Fitting a helical minibinder to a bacterial hydrolase

The site on this bacterial hydrolase posed a problem of mixed chemistry. Valine, isoleucine, methionine and proline side chains lay close to an arginine, an aspartate and several small hydroxyl-bearing residues. A binder had to cover nonpolar surface while leaving the polar groups either a partner or access to water. All structures and outcomes described here were computed, and none was measured.

Target sequence: MDRKRVIYIDVDDTLIRTVGTTQIPMPASVDFVRRMHAAGHTLYCWSRGGGDYSRDVATSLGIADCFTGFLPKPDICLDDRGDKLLDYCDVILPSNAANH

Starting minibinder, 84 residues: SRAARRLIAEYRDESDEIFEEALEEAKRRKRRGLGALIEGFKAELRRLARKYRRRLRRNGEDLDYFDDYADLYMESAVDYLRSV

The two are predicted to dock like this:
């Protein structure tokens, strides 16, 4: 029985690739979100474009309900680990999403 | 590396142009001959990927990341073109 995790999902170049005004869905990442939600993990969607943008994209992809929240990516982190604040975090590239 | 990021950005710019042309042609055809259009699009992207792969290899850069990046883009773009 796998441990329930908290997973952050990026938007640009992760859920979509934008070409001009066209937002191309990245299906393996969308499927990853659906699978992680179904497995009972807690998901947050975040972006340099902000929380509203994150929600809008997730809504357009039909996966907004998989997320607990939609966040901007931070500009400043007050954290005692400094620039190593994500060292405890496993990082998965979108190209490898299908293998998890 | 900074050099790899620049090469991938150049690949992205050219691949975006190829996609935009394919998308406009797909819309014009209204699904007629879509299979042939998609095969031509894939051939162009493969040719472009080979071009940038050689440049990355010449510079000693990580080829696995680029190969995965290019393949993921082609898969996503083809899926999109089939749905228009």
């Amino acid at each position: 029985m796998d441990r329930k995790r908290v997973i952050y999902i990026d938007v640009d170049d992760t859920l979509i690739r934008t070409v001009g005004t066209t937002q191309i869905p990245m299906p393996a990442s969308v499927d990853f979100v659906r699978r992680m939600h179904a497995a009972g993990h807690t998901l947050y969607c975040w972006s340099r474009g902000g929380g509203d943008y994150s929600r809008d994209v997730a809504t357009s992809l039909g996966i907004a309900d998989c997320f607990t929240g939609f966040l901007p990516k931070p500009d400043i982190c007050l954290d005692d680990r400094g620039d190593k604040l994500l060292d405890y975090c496993d990082v998965i590239l979108p190209s490898n999403a299908a293998n998890h | 590396s900074r050099a790899a990021r620049r090469l991938i950005a150049e690949y992205r710019d050219e691949s975006d142009e190829i996609f935009e042309e394919a998308l406009e042609e797909a819309k014009r055809r209204k699904r007629r001959g879509l299979g042939a259009l998609i095969e031509g699009f894939k051939a162009e992207l493969r040719r472009l990927a080979r071009k940038y792969r050689r440049r990355l290899r010449r510079n000693g850069e990580d080829l696995d990341y680029f190969d995965d990046y290019a393949d993921l883009y082609m898969e996503s773009a083809v899926d999109y073109l089939r749905s228009v």

The binder met the target with two helices. From helix 1, Arg12, Ser15 and Asp16 gathered around target Arg17, while Phe19 rested on the target strand residues Val19, Thr22 and Ile24. Helix 3 ran from Tyr65, beside target Leu93, past target Met26 to Tyr80, beside target Pro25. Each round applied one or two swaps to the best design so far.

Round 1 tried Arg12→Glu + Leu72→Asn. Arg12 had formed a salt bridge with target Asp13 and a backbone hydrogen bond to target Arg17, and Leu72 had touched target Met26 and Pro94. The variant was a poorer predicted binder. Glu12 only grazed Arg17, and Asn72 shifted to target Ser95. Losing either the charge pair or the nonpolar cover could have been responsible.

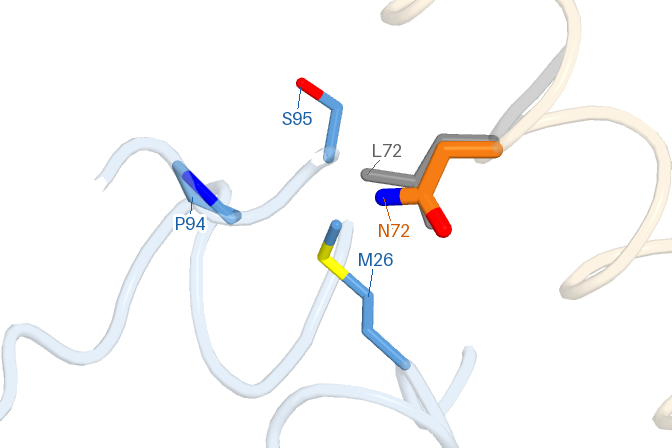
Leu72→Asn near target Met26, Pro94 and Ser95, with the old side chain gray, the new one orange and target residues blue. Dashes in these pictures mark polar contacts in a single prediction; the discussion ignores those that don't recur across predictions.

Round 2 made the swap Tyr80→Phe, where the tyrosine had lain against target Thr22, Ile24 and Pro25. Predicted binding was essentially unchanged, and the starting design stayed. Phenylalanine reached the same residues, which suggested that the ring supplied these contacts and the hydroxyl added little.

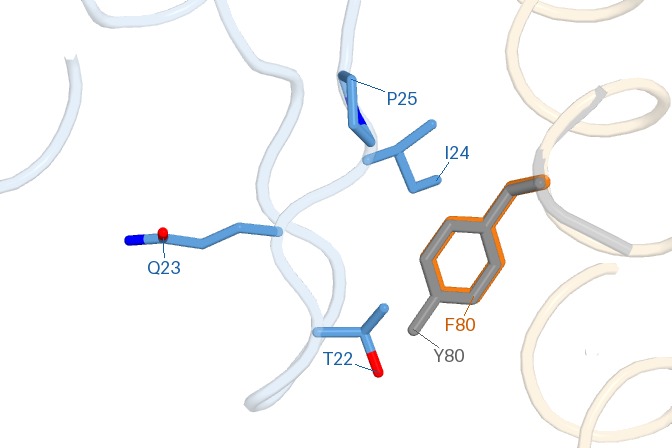
Tyr80→Phe beside target Thr22, Gln23, Ile24 and Pro25.

Round 3 combined Ser15→Arg + Tyr80→Ser, replacing a hydrogen bond partner of target Arg17 and the ring over target Ile24 and Pro25. This gave a far poorer predicted binder. It could not be placed reliably on the target, so its contacts were unknown. Removing the ring and bringing a positive charge near Arg17 were both plausible causes.

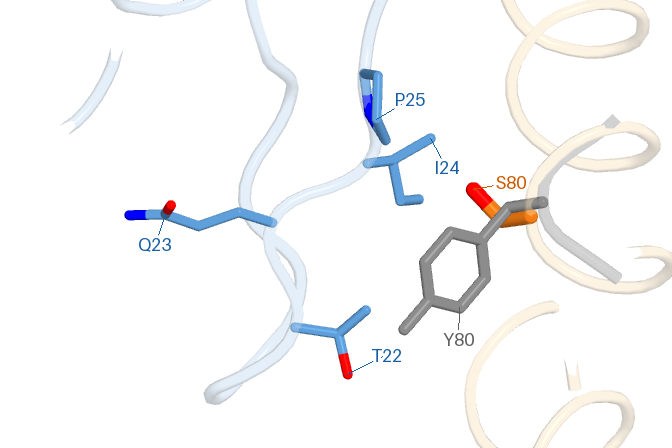
Tyr80→Ser laid onto the earlier design's pose, near target Thr22, Ile24 and Pro25.

In round 4, Leu72→Glu + Ser76→Met changed two binder neighbors of target Met26, the leucine also touching target Pro94. The result was a poorer predicted binder. Met76 reached target Arg17, Ile24 and Met26, and Glu72 hydrogen bonded to the backbone of target Ser95, but binder Tyr80 lost target Pro25. The new contacts may not have repaid the cost of putting a carboxylate beside a nonpolar patch.

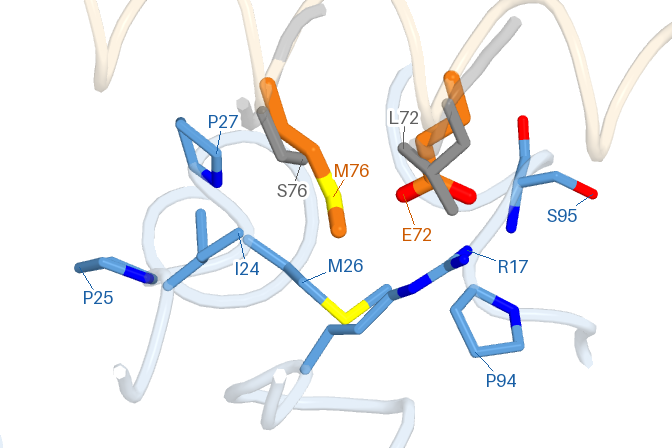
Leu72→Glu + Ser76→Met among target Arg17, Ile24, Met26, Pro94 and Ser95.

Round 5 tried Leu72→Phe, again replacing the helix 3 leucine against target Met26 and Pro94. It produced a better predicted binder, which became the best design so far. Phe72 kept both contacts and added target Ser95. Binder Tyr69 also came into play, hydrogen bonding to target Asp13 and touching Met26. The broader nonpolar side chain probably filled this patch more fully and helped settle the neighboring turn of helix.

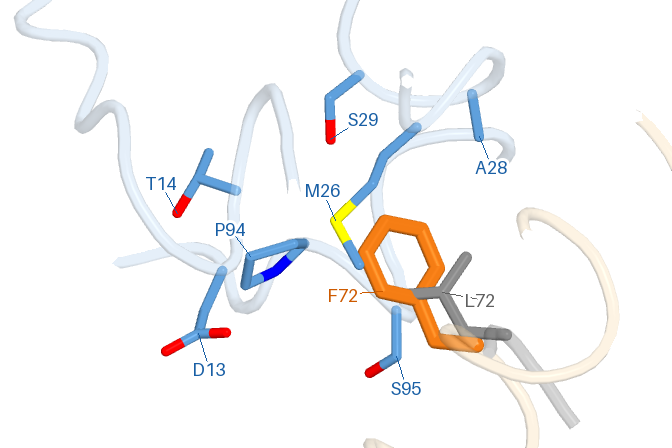
Leu72→Phe with target Asp13, Met26, Pro94 and Ser95.

Round 6 removed two hydroxyls through Tyr73→Phe + Tyr80→Phe. Tyr73 had touched target Arg17 and Ile24, and Tyr80 target Thr22, Ile24 and Pro25. The pair made a poorer predicted binder. Phe80 held its contacts, but Phe73 lost Ile24, and binder Tyr69 lost hydrogen bonds to target Asp13 and Arg17. Since Phe80 had been neutral in the starting design, the hydroxyl at position 73 seemed the likelier loss.

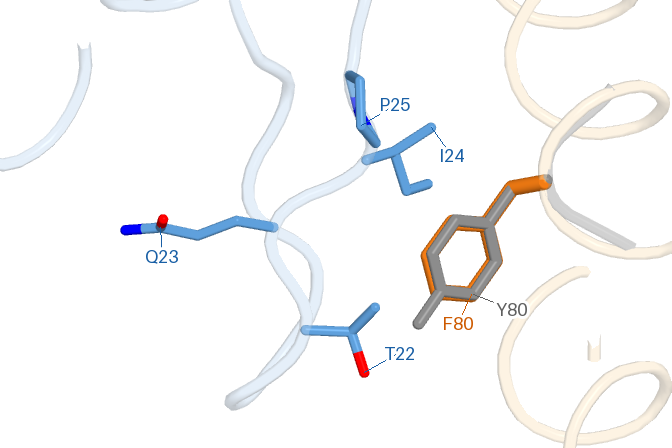
Tyr80→Phe against target Thr22, Ile24 and Pro25.

Round 7 paired Glu17→Ala + Asp68→Asn. Binder Glu17 had no lasting contact with the target, and Asp68 only brushed target Ser95. The variant was a far poorer predicted binder. Asn68 sat closer to Ser95, while binder Tyr69 lost its hydrogen bonds to target Asp13 and Arg17 and its contact with target Met26. That disturbance may have mattered, though the contacts did not show which swap caused it.

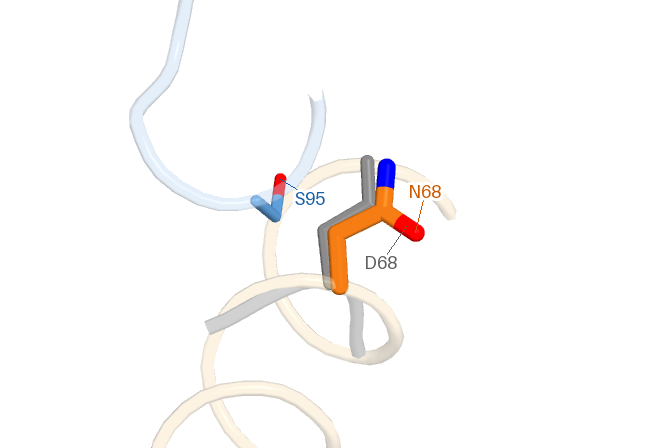
Asp68→Asn next to target Ser95.

Round 8 introduced Ala4→Glu + Tyr69→Glu. Ala4 had no regular partner, whereas Tyr69 had hydrogen bonded to target Asp13 and Arg17 and leaned on target Met26. A far poorer predicted binder resulted. Glu69 bonded to target Ser95 instead, Glu4 found no stable contact, and binder Tyr73 lost target Ile24. Exchanging a ring for a negative charge near Asp13 was the likelier cause, although it was not tested alone.

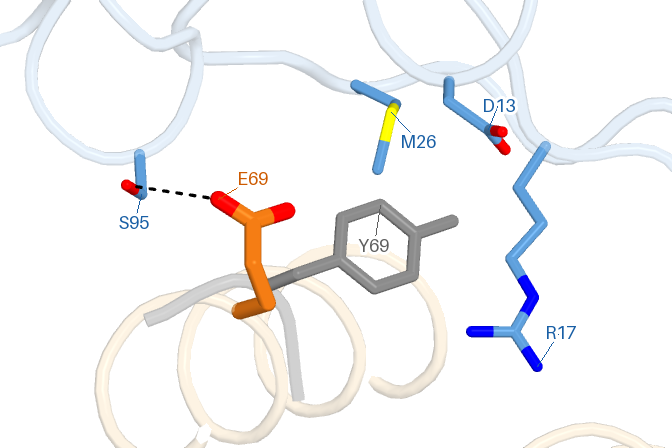
Tyr69→Glu with target Asp13, Arg17, Met26 and Ser95.

Round 9 brought together Asp68→Asn + Tyr73→Phe, altering the light touch on target Ser95 and the ring against target Arg17 and Ile24. This was a far poorer predicted binder. Asn68 met Ser95, Phe73 kept only Arg17, and binder Phe72 gained target Ala28. Binder Tyr69 again lost both hydrogen bonds and its hold on target Met26, suggesting that its placement was sensitive to nearby swaps.

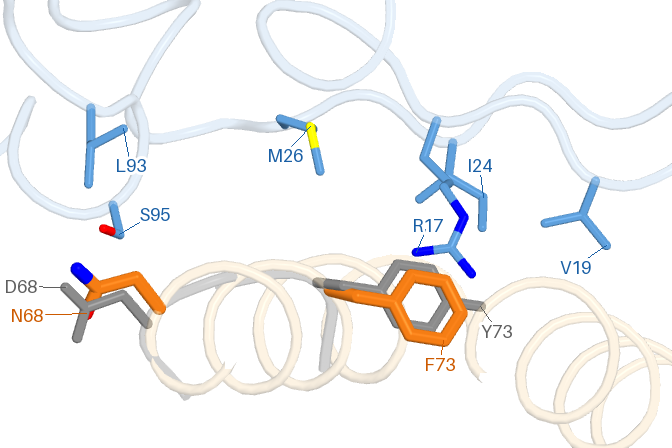
Asp68→Asn + Tyr73→Phe near target Arg17, Ile24, Met26 and Ser95.

The swaps in round 10 were Glu20→Lys + Tyr80→Phe. Glu20 had rested on target Val19, and Tyr80 on target Thr22, Ile24 and Pro25. They yielded a poorer predicted binder. Both new residues kept those contacts, and binder Arg12 regained a backbone hydrogen bond to target Arg17. However, binder Tyr69 lost its links to target Arg17 and Met26, and binder Tyr73 lost Ile24. Reversing a charge on the helix facing Arg17 may have been unfavorable.

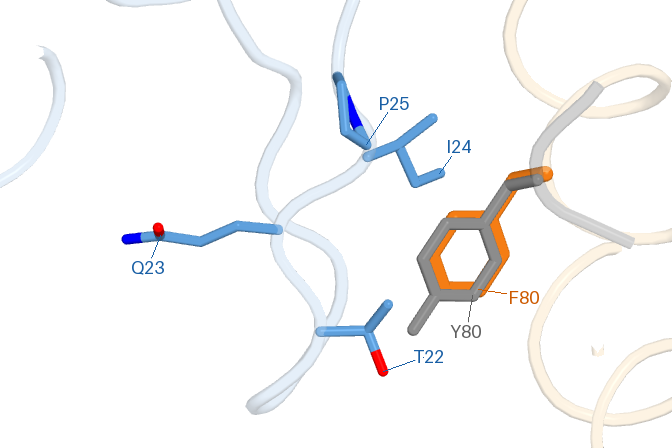
Tyr80→Phe alongside target Thr22, Gln23, Ile24 and Pro25.

Round 11 moved aromatic bulk along helix 3 with Phe72→Ser + Ser76→Trp. Phe72 had covered target Met26, Pro94 and Ser95, and Ser76 had touched Met26. The design came out a far poorer predicted binder, with no dependable bound arrangement. Serine probably left the patch uncovered, and tryptophan may have been too large for the space beside it.

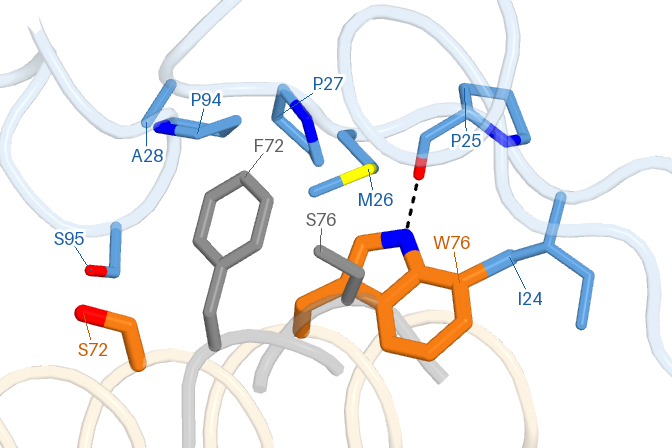
Phe72→Ser + Ser76→Trp around target Ile24, Met26, Pro94 and Ser95.

Round 12 tested Asp68→Asn + Glu75→Asp. Asp68 had skimmed target Ser95, and Glu75 had made no persistent contact. The variant was a better predicted binder, and both swaps were carried forward. Asn68 touched target Leu93 and made a backbone hydrogen bond to Ser95, while Asp75 remained without a partner. Binder Tyr73 gained target Met26, and binder Tyr65 lost Leu93. Unlike in rounds 7 and 9, binder Tyr69 kept its bonds. The effect of Asn68 thus seemed to depend on its companion swap, for reasons the contacts did not explain.

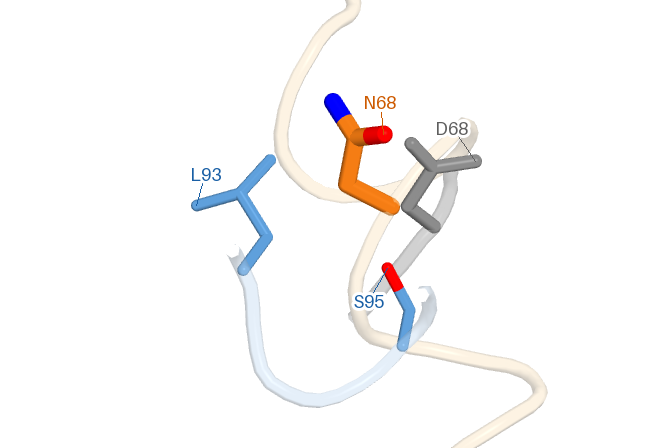
Asp68→Asn beside target Leu93 and Ser95.

Round 13 applied Arg12→Leu + Tyr65→Glu. Arg12 had paired with target Asp13 while lying against the like charge of target Arg17, which Tyr65 only just reached. Together they gave a better predicted binder, now the best design so far. Leu12 lay against Arg17 and made a backbone hydrogen bond to it, Glu65 touched target Leu93, and the binder's own Asp13 gained a salt bridge to Arg17. Binder Tyr69 bonded to the backbone of target Asp13 and reached target Ser95, although binder Ser15 and Asn68 lost their hydrogen bonds. Relief of repulsion around Arg17 was a plausible reason, but Glu65 could have shared the credit.

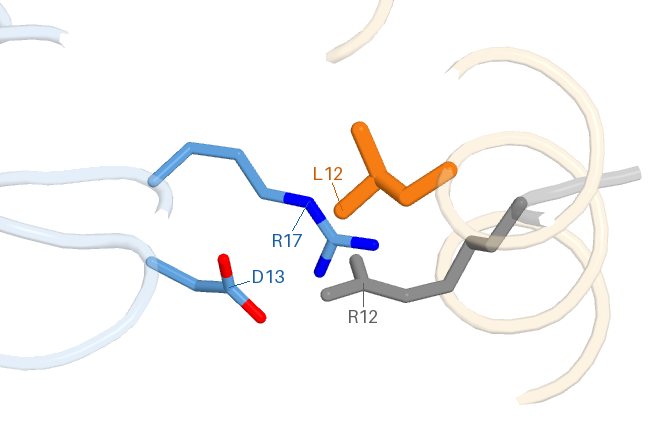
Arg12→Leu with target Asp13 and Arg17.

Round 14 changed only Leu12→Tyr, where leucine had both touched target Arg17 and bonded to it through the backbone. The outcome was a far poorer predicted binder. Tyr12 still met Arg17, but the hydrogen bond was gone. The larger, stiffer side chain probably hindered the close approach that this bond required.

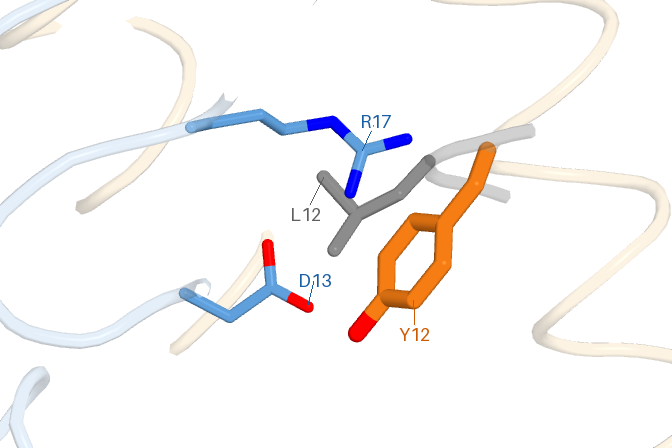
Leu12→Tyr near target Asp13 and Arg17.

Round 15 tried Phe72→Asp + Tyr80→Asn. Phe72 by then spanned target Met26, Ala28, Pro94 and Ser95, and Tyr80 still covered target Thr22, Ile24 and Pro25. This made a far poorer predicted binder, whose position on the target was uncertain. Short polar side chains presumably could not replace the nonpolar surface buried by the rings.

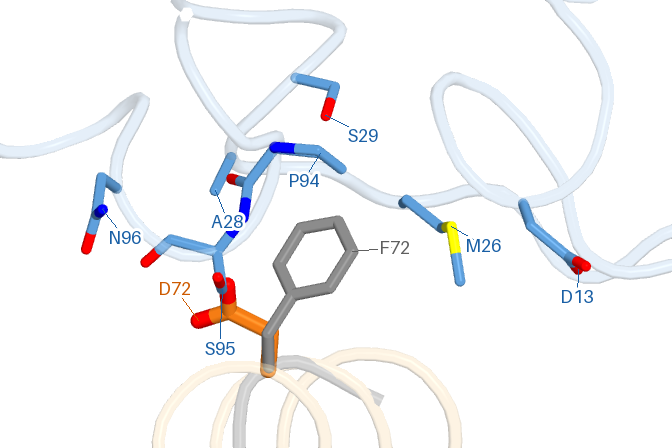
Phe72→Asp laid onto the earlier design's pose, near target Met26, Ala28, Pro94 and Ser95.

In round 16 came Leu12→His + Tyr69→Glu. Leu12 had engaged target Arg17, and Tyr69 the backbone of target Asp13 along with target Ser95. The variant proved a far poorer predicted binder. His12 touched Arg17 without the backbone bond, Glu69 bonded to Ser95 alone, and binder Asp13 lost its salt bridge. Each swap echoed an earlier loss, from rounds 14 and 8, so both may have contributed.

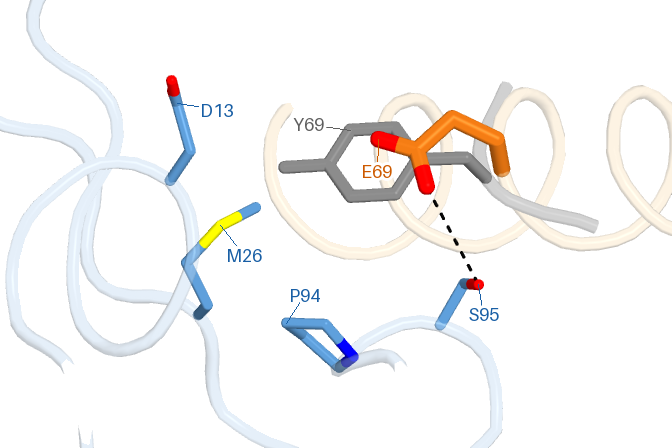
Tyr69→Glu among target Asp13, Met26, Pro94 and Ser95.

Round 17 restored a starting residue with Phe72→Leu, replacing the ring over target Met26, Ala28, Pro94 and Ser95. It left a far poorer predicted binder. Leu72 reached only Met26. Elsewhere in the binder, Leu12 lost its backbone bond to target Arg17, Glu65 lost target Leu93, and Ser76 lost Met26. Such scattered losses from one swap suggested that the ring helped seat both helices.

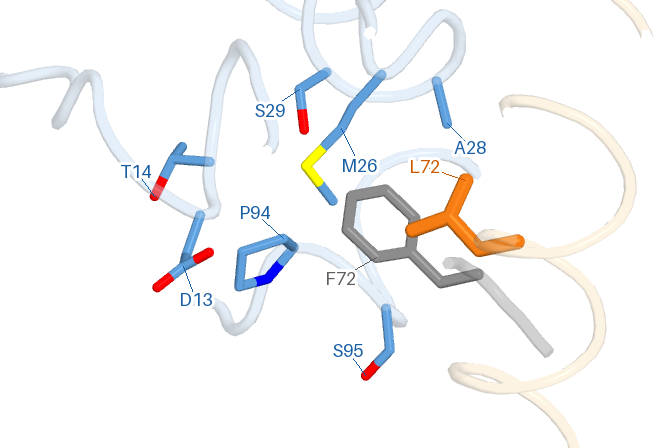
Phe72→Leu with target Met26, Ala28, Pro94 and Ser95.

The best design overall was that of round 13, carrying Arg12→Leu + Tyr65→Glu + Asp68→Asn + Leu72→Phe + Glu75→Asp. It was a far better predicted binder than the start, and its interface was modelled with confidence.

Final sequence: SRAARRLIAEYLDESDEIFEEALEEAKRRKRRGLGALIEGFKAELRRLARKYRRRLRRNGEDLDEFDNYADFYMDSAVDYLRSV

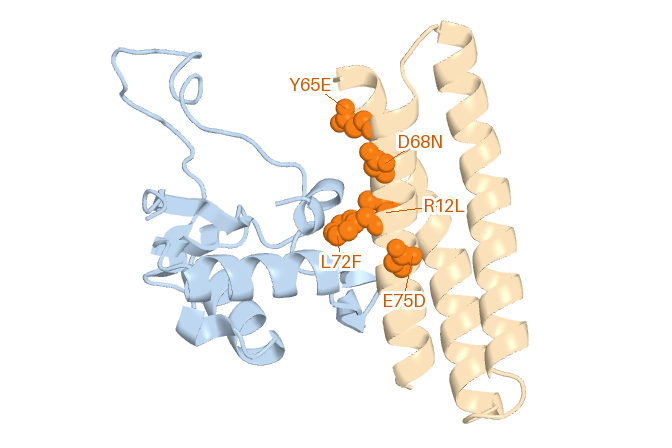
The final complex, with the target pale blue, the binder pale orange and side chains that differ from the start as orange spheres.

The predictions favored an aromatic face on binder helix 3. The clearest case was phenylalanine at position 72, over target Met26 and Pro94, supported by single swaps in both directions. Position 80 accepted tyrosine or phenylalanine against target Ile24 and Pro25. Paired swaps suggested keeping tyrosine at 69, by target Asp13, tyrosine at 73, by target Arg17, and a small residue at 76. Binder Glu65, Asn68 and Asp75 were never isolated, so their individual value remained uncertain.

On helix 1, the predictions favored meeting target Arg17 with leucine at binder position 12 and aspartates at 13 and 16, while the unchanged Phe19 covered the target's nearby strands. They disfavored variants with rings at 12, added positive charge at 15 or 20, glutamate at 69, or small polar or acidic residues in place of the rings at 72 and 80.